# A helical minibinder against a DUF357 domain-containing protein

## The starting interface

The target is a DUF357 domain-containing protein, and the binder is an 88-residue minibinder. All structures and binding outcomes described here come from computation, not from experiment.

Target sequence: MRNGSDLKREAEKEIERMEGVFGSIEGEEGEVLRLARSYFEDSKYFFEKEDYLKSFEAAVISWAYVDALLHFGKARIPKELLKYFTVER

Starting design: SRELRRELRRLHREKRAAIRRGASPEEIARIKREIARVGHLLPLHGAKAFVTAGLRGLGMDRDDPDYLQRLLDDIEARIARVIRRVSQ

Folding the sequences together gives this model.
Amino acid sequence: MRNGSDLKREAEKEIERMEGVFGSIEGEEGEVLRLARSYFEDSKYFFEKEDYLKSFEAAVISWAYVDALLHFGKARIPKELLKYFTVER
Amino acid sequence: SRELRRELRRLHREKRAAIRRGASPEEIARIKREIARVGHLLPLHGAKAFVTAGLRGLGMDRDDPDYLQRLLDDIEARIARVIRRVSQ
Repeated sequence: MRNGSDLKREAEKEIERMEGVFGSIEGEEGEVLRLARSYFEDSKYFFEKEDYLKSFEAAVISWAYVDALLHFGKARIPKELLKYFTVER
Repeated sequence: SRELRRELRRLHREKRAAIRRGASPEEIARIKREIARVGHLLPLHGAKAFVTAGLRGLGMDRDDPDYLQRLLDDIEARIARVIRRVSQ
């Protein structure tokens, strides 16, 4: 029960982070960006169903696709959000 | 990862041995909880496989294989942080 609450908090944190990212991301809509958005919607769907492990997993997949878009120059986000991604530093 | 699968196999062997020797319901329940904890972490390993497959379909793994490894290491680090938090 306490472990489920901690996993909920981790999933919630990832969703809040990615909500900000998708609210500001700029890039041509392509297959990878579309997949990133779709996994983010899946994360929110699983969160509402209280499946916090699947919610967290979907958010990480979404994050990874955005990270790839940033790395290969296919998308951009505000500088203050780069700290969440591997291109930061 | 290979370590999580190895641990899961070890835990299943431990459960079978405990059942064979007539271990208490409490010991069997402890082993079942450990199996469940490790099994929750395998979906996070599945995230690595899905990302790898998606990037390969677009040819991005060929363009910078060192990047792909760094990305997978970061996903593993997230898994490790979640393991530490939910184990406490």

The binder lays its second and third helices across a helical face of the target. On helix 2, A47, V51 and L55 cover target I61, A64, Y65 and A68. On helix 3, L71, I75, R78 and V82 follow target D67, A64, W63, V60 and F56. At one end, the connecting loop and binder Y67 gather around target H71 and F72. At the other, the binder's tail reaches target L7 and E10.

## Helix 3 and its surroundings

The first variant combines L58I and Y67R, and it ranks worse than the start. Binder L58, late in helix 2, rests against target V32. Binder Y67 lies against target H71 and F72 and hydrogen-bonds to the side chain of target D67 and the backbone of D67 and A68. The variant cannot be placed reliably on the target. Losing the tyrosine is a plausible cause, but the edits are not separated.

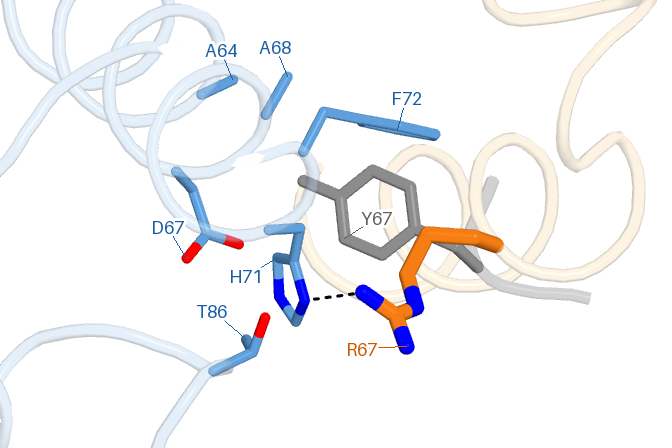
Y67R beside target D67, A68, H71 and F72, with the old side chain in gray, the new one in orange and target residues in blue. These views use one predicted model apiece and draw its polar contacts as dashes; the text follows the consensus of the predictions, so the two can differ.

V86D, near the end of helix 3, is expected to reduce affinity relative to the start. The valine contacts target L7, while the aspartate variant has no dependable bound model. A carboxylate probably makes a poor neighbor for that leucine and for the acidic target D6 beside it.

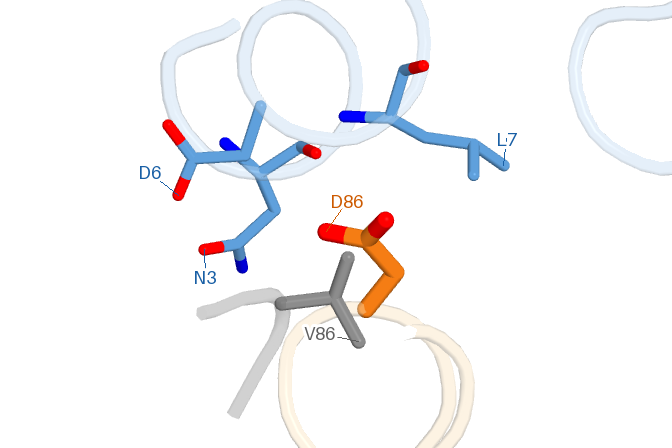
V86D near target N3, D6 and L7.

Together, R78K and I79F in helix 3 rank better and become the running best. Like the arginine, K78 forms a salt bridge with target E14 and lies along V60 and W63, close to the positive R17. Binder I79 has no consistent partner, whereas F79 reaches target F56, E57 and V60. That added coverage may explain the gain, though neither edit is tested alone. Elsewhere, binder M60 gains target A68, while binder R85 loses its salt bridge to E10 and V86 leaves L7.

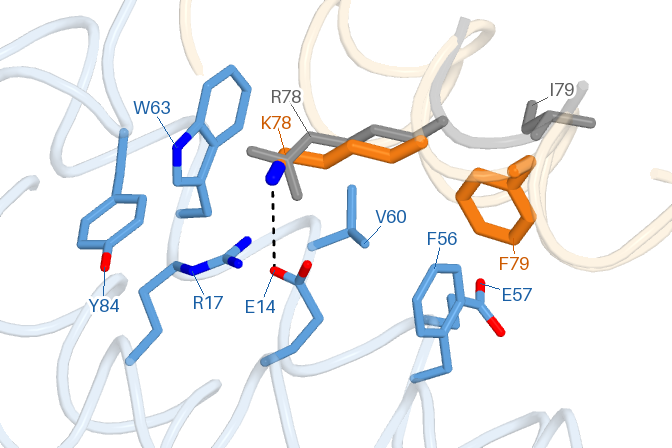
R78K and I79F among target E14, R17, F56, E57, V60 and W63.

## The central face, from target L53 to W63

P43A ranks far better and is carried forward. The proline, within helix 2, contacts target L53 and E57. Alanine keeps only L53, which binder H40 now also meets. So large a gain is hard to explain from these contacts. A likelier reason lies in the backbone: proline lacks the amide hydrogen that a regular helix needs, and replacing it should steady this stretch.

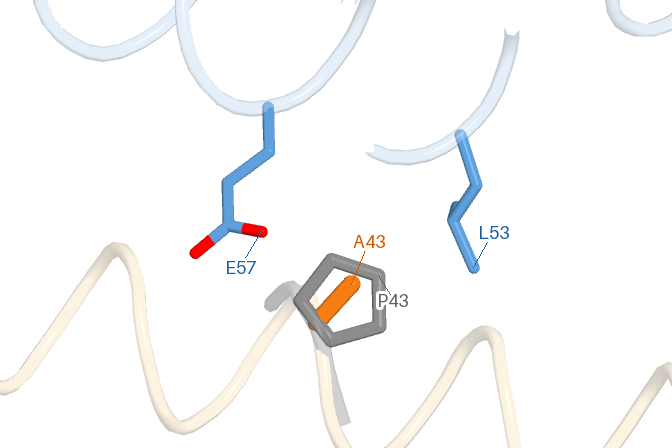
P43A beside target L53 and E57.

With I75F, the design ranks far worse than the running best. The isoleucine, midway along helix 3, sits against target V60. Phenylalanine extends to target I61 and A64 as well, and binder A47 and D74 pick up target E57 and T86, respectively. More contact need not mean a better fit: the ring may be too bulky where the two proteins approach closely.

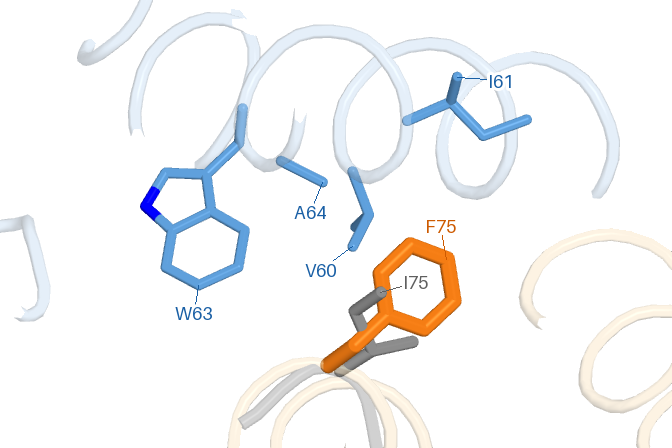
I75F facing target V60, I61, W63 and A64.

The pair D74W and I75W is expected to reduce affinity sharply. Before the edits, binder D74 leans on target W63 and forms a salt bridge with R89, while binder I75 meets V60. Afterward, no trustworthy pose emerges. Crowding at position 75 would agree with the phenylalanine result, although the second tryptophan may contribute.

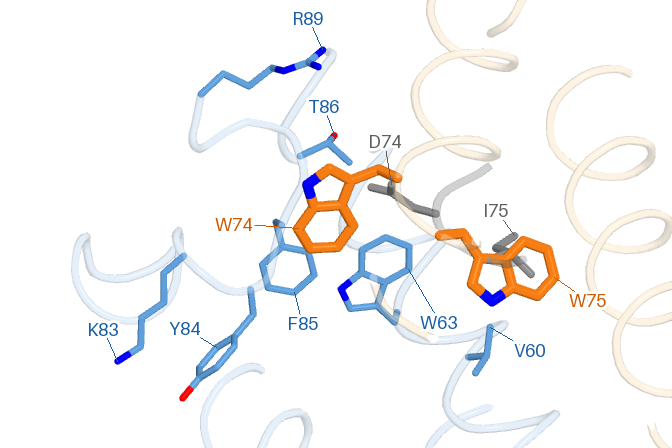
D74W and I75W near target V60, W63, T86 and R89.

## Helix 2 and the connecting loop

Combining F50L with D64L leaves the ranking about level, and neither is kept. On helix 2, F50 touches target Y39 and I61, while leucine reaches only I61. In the loop, L64 retains target F72 but gives up the aspartate's hydrogen bond to H71, and binder D63 slips away from F72. These lost contacts appear dispensable, unless the edits offset each other.

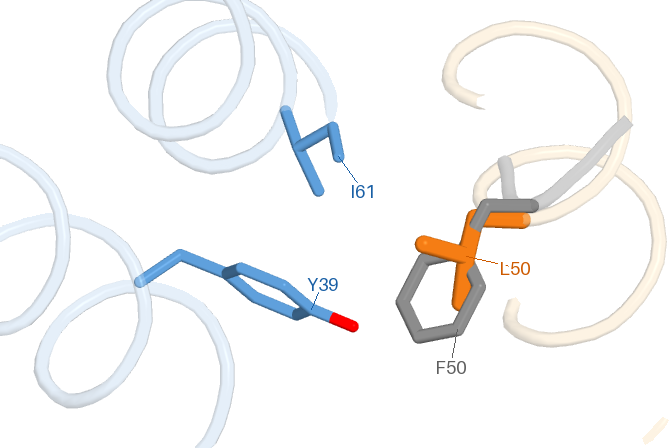
F50L beside target Y39 and I61.

H40L is expected to enhance affinity and joins the running best. The histidine, on helix 2, contacts target L7 and L53, and the leucine keeps only L53. Binder R33 gains target N3, while binder A43 loses L53. The benefit may come from the kind of contact, since a fully nonpolar side chain suits the target's leucine and has no polar atoms to strip of water.

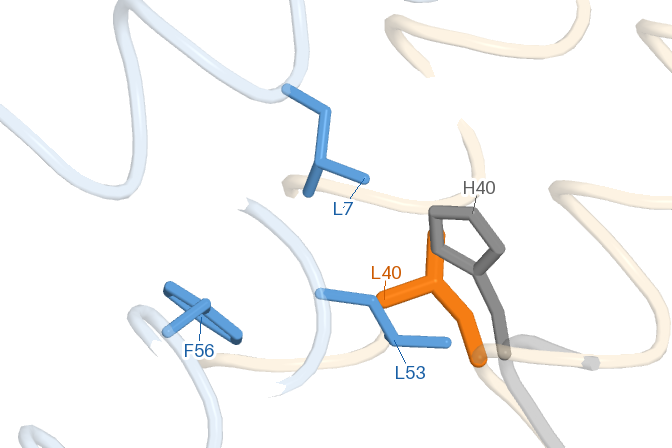
H40L near target L7, L53 and F56.

F50R makes little difference to predicted affinity, so phenylalanine stays. In the running best its ring meets target Y39, I61 and Y65. Arginine holds on to Y39 and I61, presumably helped by its long hydrocarbon stem, with some reshuffling of contacts elsewhere. Position 50 does not seem to require an aromatic ring.

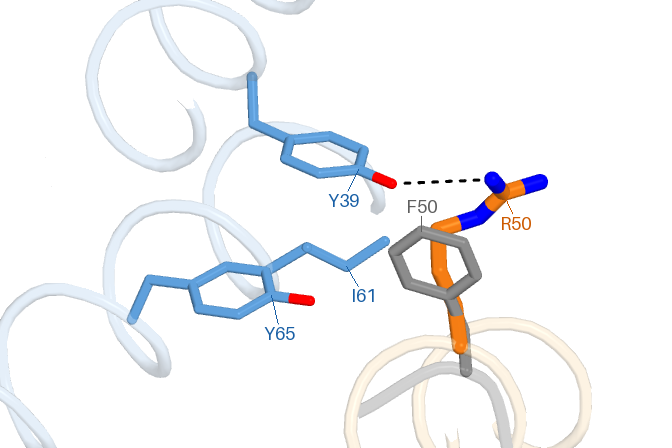
F50R among target Y39, I61 and Y65.

The loop edit D61L ranks about the same as the running best, which stays as it is. The aspartate has no stable contact with the target, and leucine only grazes target F72. It probably buries too little surface to matter here.

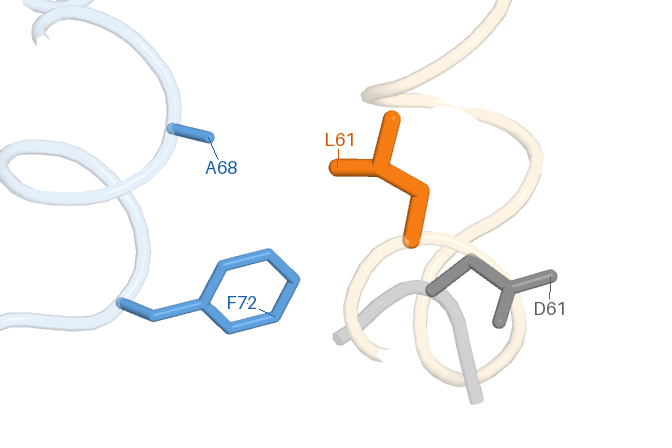
D61L near target A68 and F72.

G54Y, on helix 2, ranks worse. Glycine makes only faint contact with target Y65. Tyrosine lies against target E31, L35 and Y65 and hydrogen-bonds to E31, but binder L58 loses target V32. New contacts also appear on helix 3, between binder D74 and target T86 and between binder R85 and target E10. One reading is that accommodating the ring shifts the binder out of a better seat.

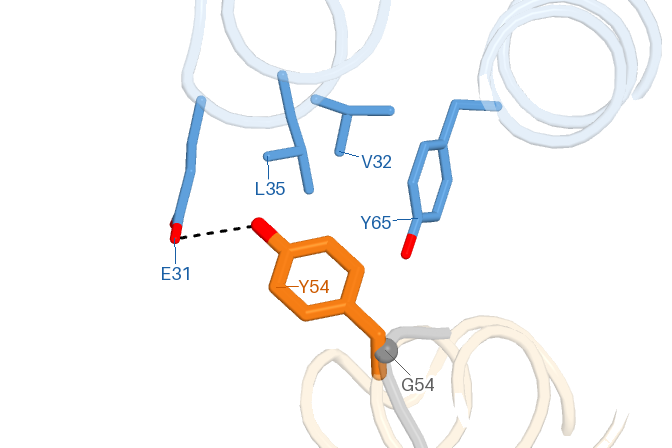
G54Y against target E31, V32, L35 and Y65.

## The ends and flanks of the interface

Predicted affinity is essentially unchanged by V86L, which is set aside. In the running best, the valine just brushes target N3, D6 and L7, and leucine settles against N3. Taken with V86D, this suggests that the tip of helix 3 accepts a larger nonpolar residue more readily than a negative charge.

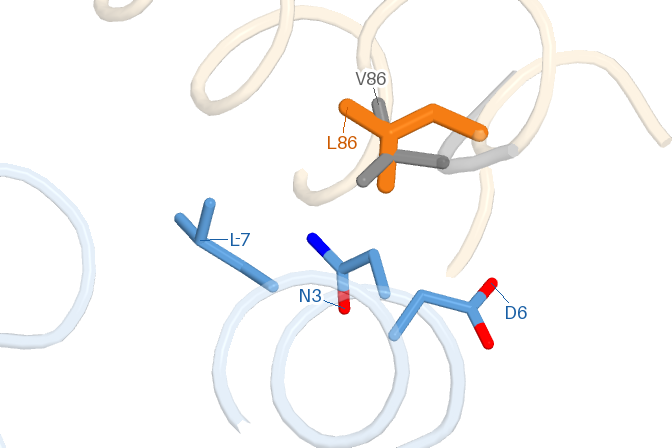
V86L near target N3, D6 and L7.

A variant carrying R33D and Y67N ranks far worse. Binder R33, on helix 2, contacts target N3, while binder Y67 makes its hydrogen bonds and ring contacts around target D67, A68, H71 and F72. The variant's bound position is too uncertain to interpret. Asparagine is probably too short to stand in for tyrosine, and both variants that remove Y67 fare poorly. Each carries another edit, however, so the blame remains an inference.

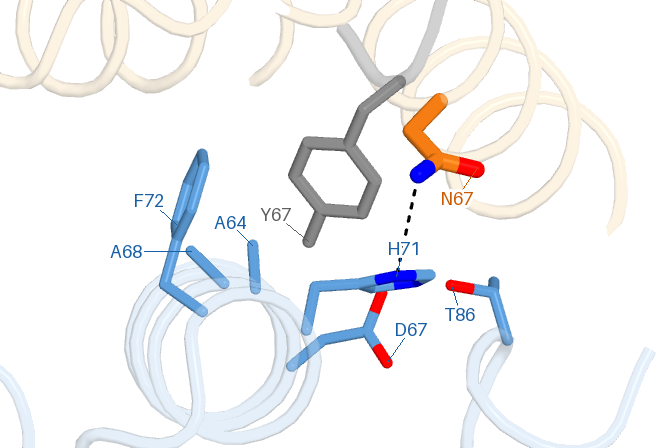
Y67N beside target D67, A68, H71 and F72.

D74A ranks level with the running best and is not adopted. Alanine still touches target W63 but loses the salt bridge to R89, and binder I75 gains target A64. The bridge, made to the last residue of the target sequence, appears to be worth little. Its loss is therefore unlikely to explain the earlier double-tryptophan result.

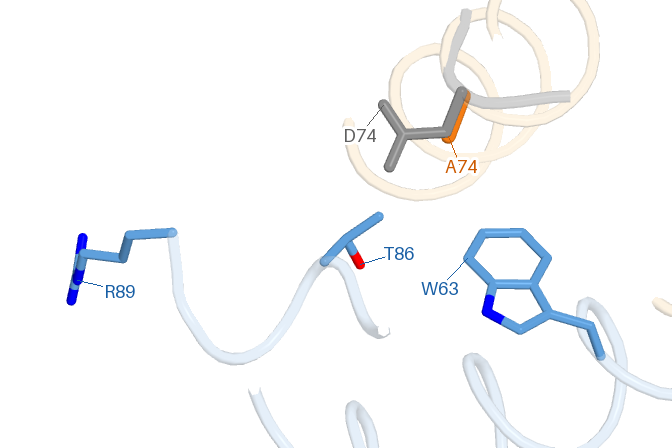
D74A near target W63, T86 and R89.

Pairing L58A with D61L is expected to enhance affinity, and both edits are carried forward. Binder L58 contacts target E31 and V32, whereas alanine scarcely reaches V32, and binder L61 again only skims F72. Binder L55 now engages target V32 and A68, and binder F50 exchanges its packing with Y39 and Y65 for a backbone hydrogen bond to Y65. Because D61L alone is neutral on the same background, the gain points to L58A, by itself or in combination. The smaller residue may let helix 2 settle more snugly.

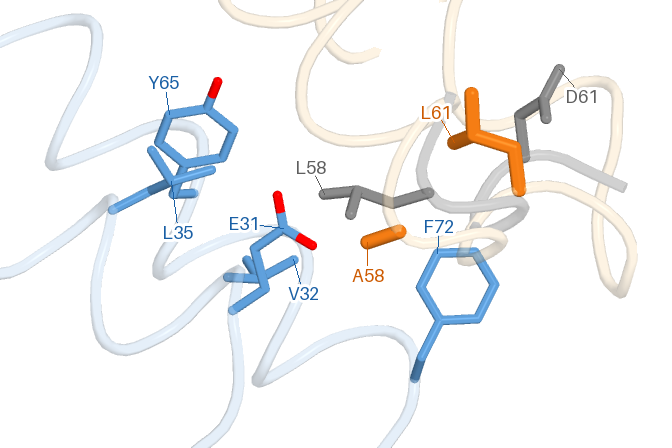
L58A and D61L with target E31, V32, L35, Y65 and F72.

A43G with K78R produces no clear change in rank, leaving the running best in place. Binder A43 by now rests on target E57, which glycine hardly reaches. Arginine keeps the lysine's salt bridge to target E14 and its contact with W63, loses V60 and adds a hydrogen bond to the backbone of target Y84. Unless the edits cancel, this supports proline removal and F79 as the sources of the earlier gains.

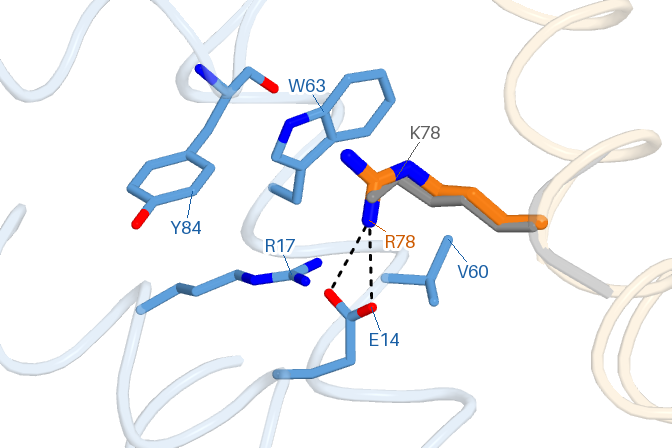
K78R among target E14, R17, V60, W63 and Y84.

## The whole interface

The best design overall carries H40L, P43A, L58A, D61L, R78K and I79F. It ranks far better than the start, and its interface is predicted with confidence.

Final design: SRELRRELRRLHREKRAAIRRGASPEEIARIKREIARVGLLLALHGAKAFVTAGLRGAGMLRDDPDYLQRLLDDIEAKFARVIRRVSQ

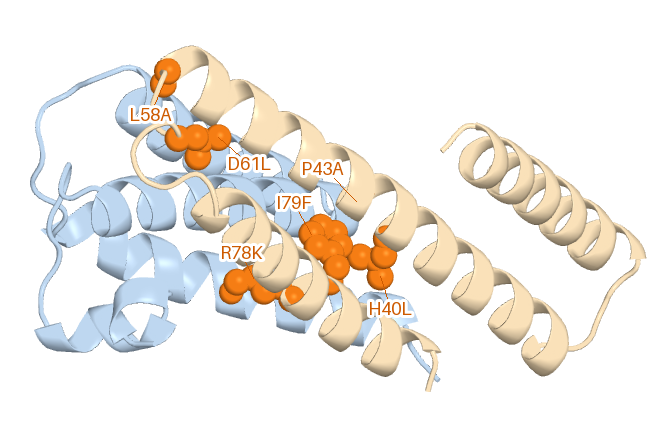
The final complex, with the target in pale blue, the binder in pale orange and side chains that differ from the start as orange spheres.

The predictions favor two regular helices fitted closely over the target's nonpolar stripe of L53, F56, V60, I61, A64 and A68. On binder helix 2, that means leucine at 40, a small residue other than proline at 43, and the aliphatic A47, V51 and L55 over the center. Alanine is favored at 58, at least alongside L61.

On binder helix 3, they favor keeping tyrosine at 67 for its ring and hydrogen bonds, and aliphatic side chains at 71 and 75. Lysine or arginine at 78 pairs with target E14, and phenylalanine at 79 covers target F56. The evidence for positions 67, 78 and 79 comes from paired edits, while 47, 51, 55 and 71 are supported only by their modelled contacts.

Binder positions 50, 61 and 74 each tolerate a marked change in chemistry. The features to avoid are large aromatic rings at 54 or 75, proline at 43 and aspartate at 86. On this surface, the predictions appear to reward side chains that fit the available space more than those that simply add contacts.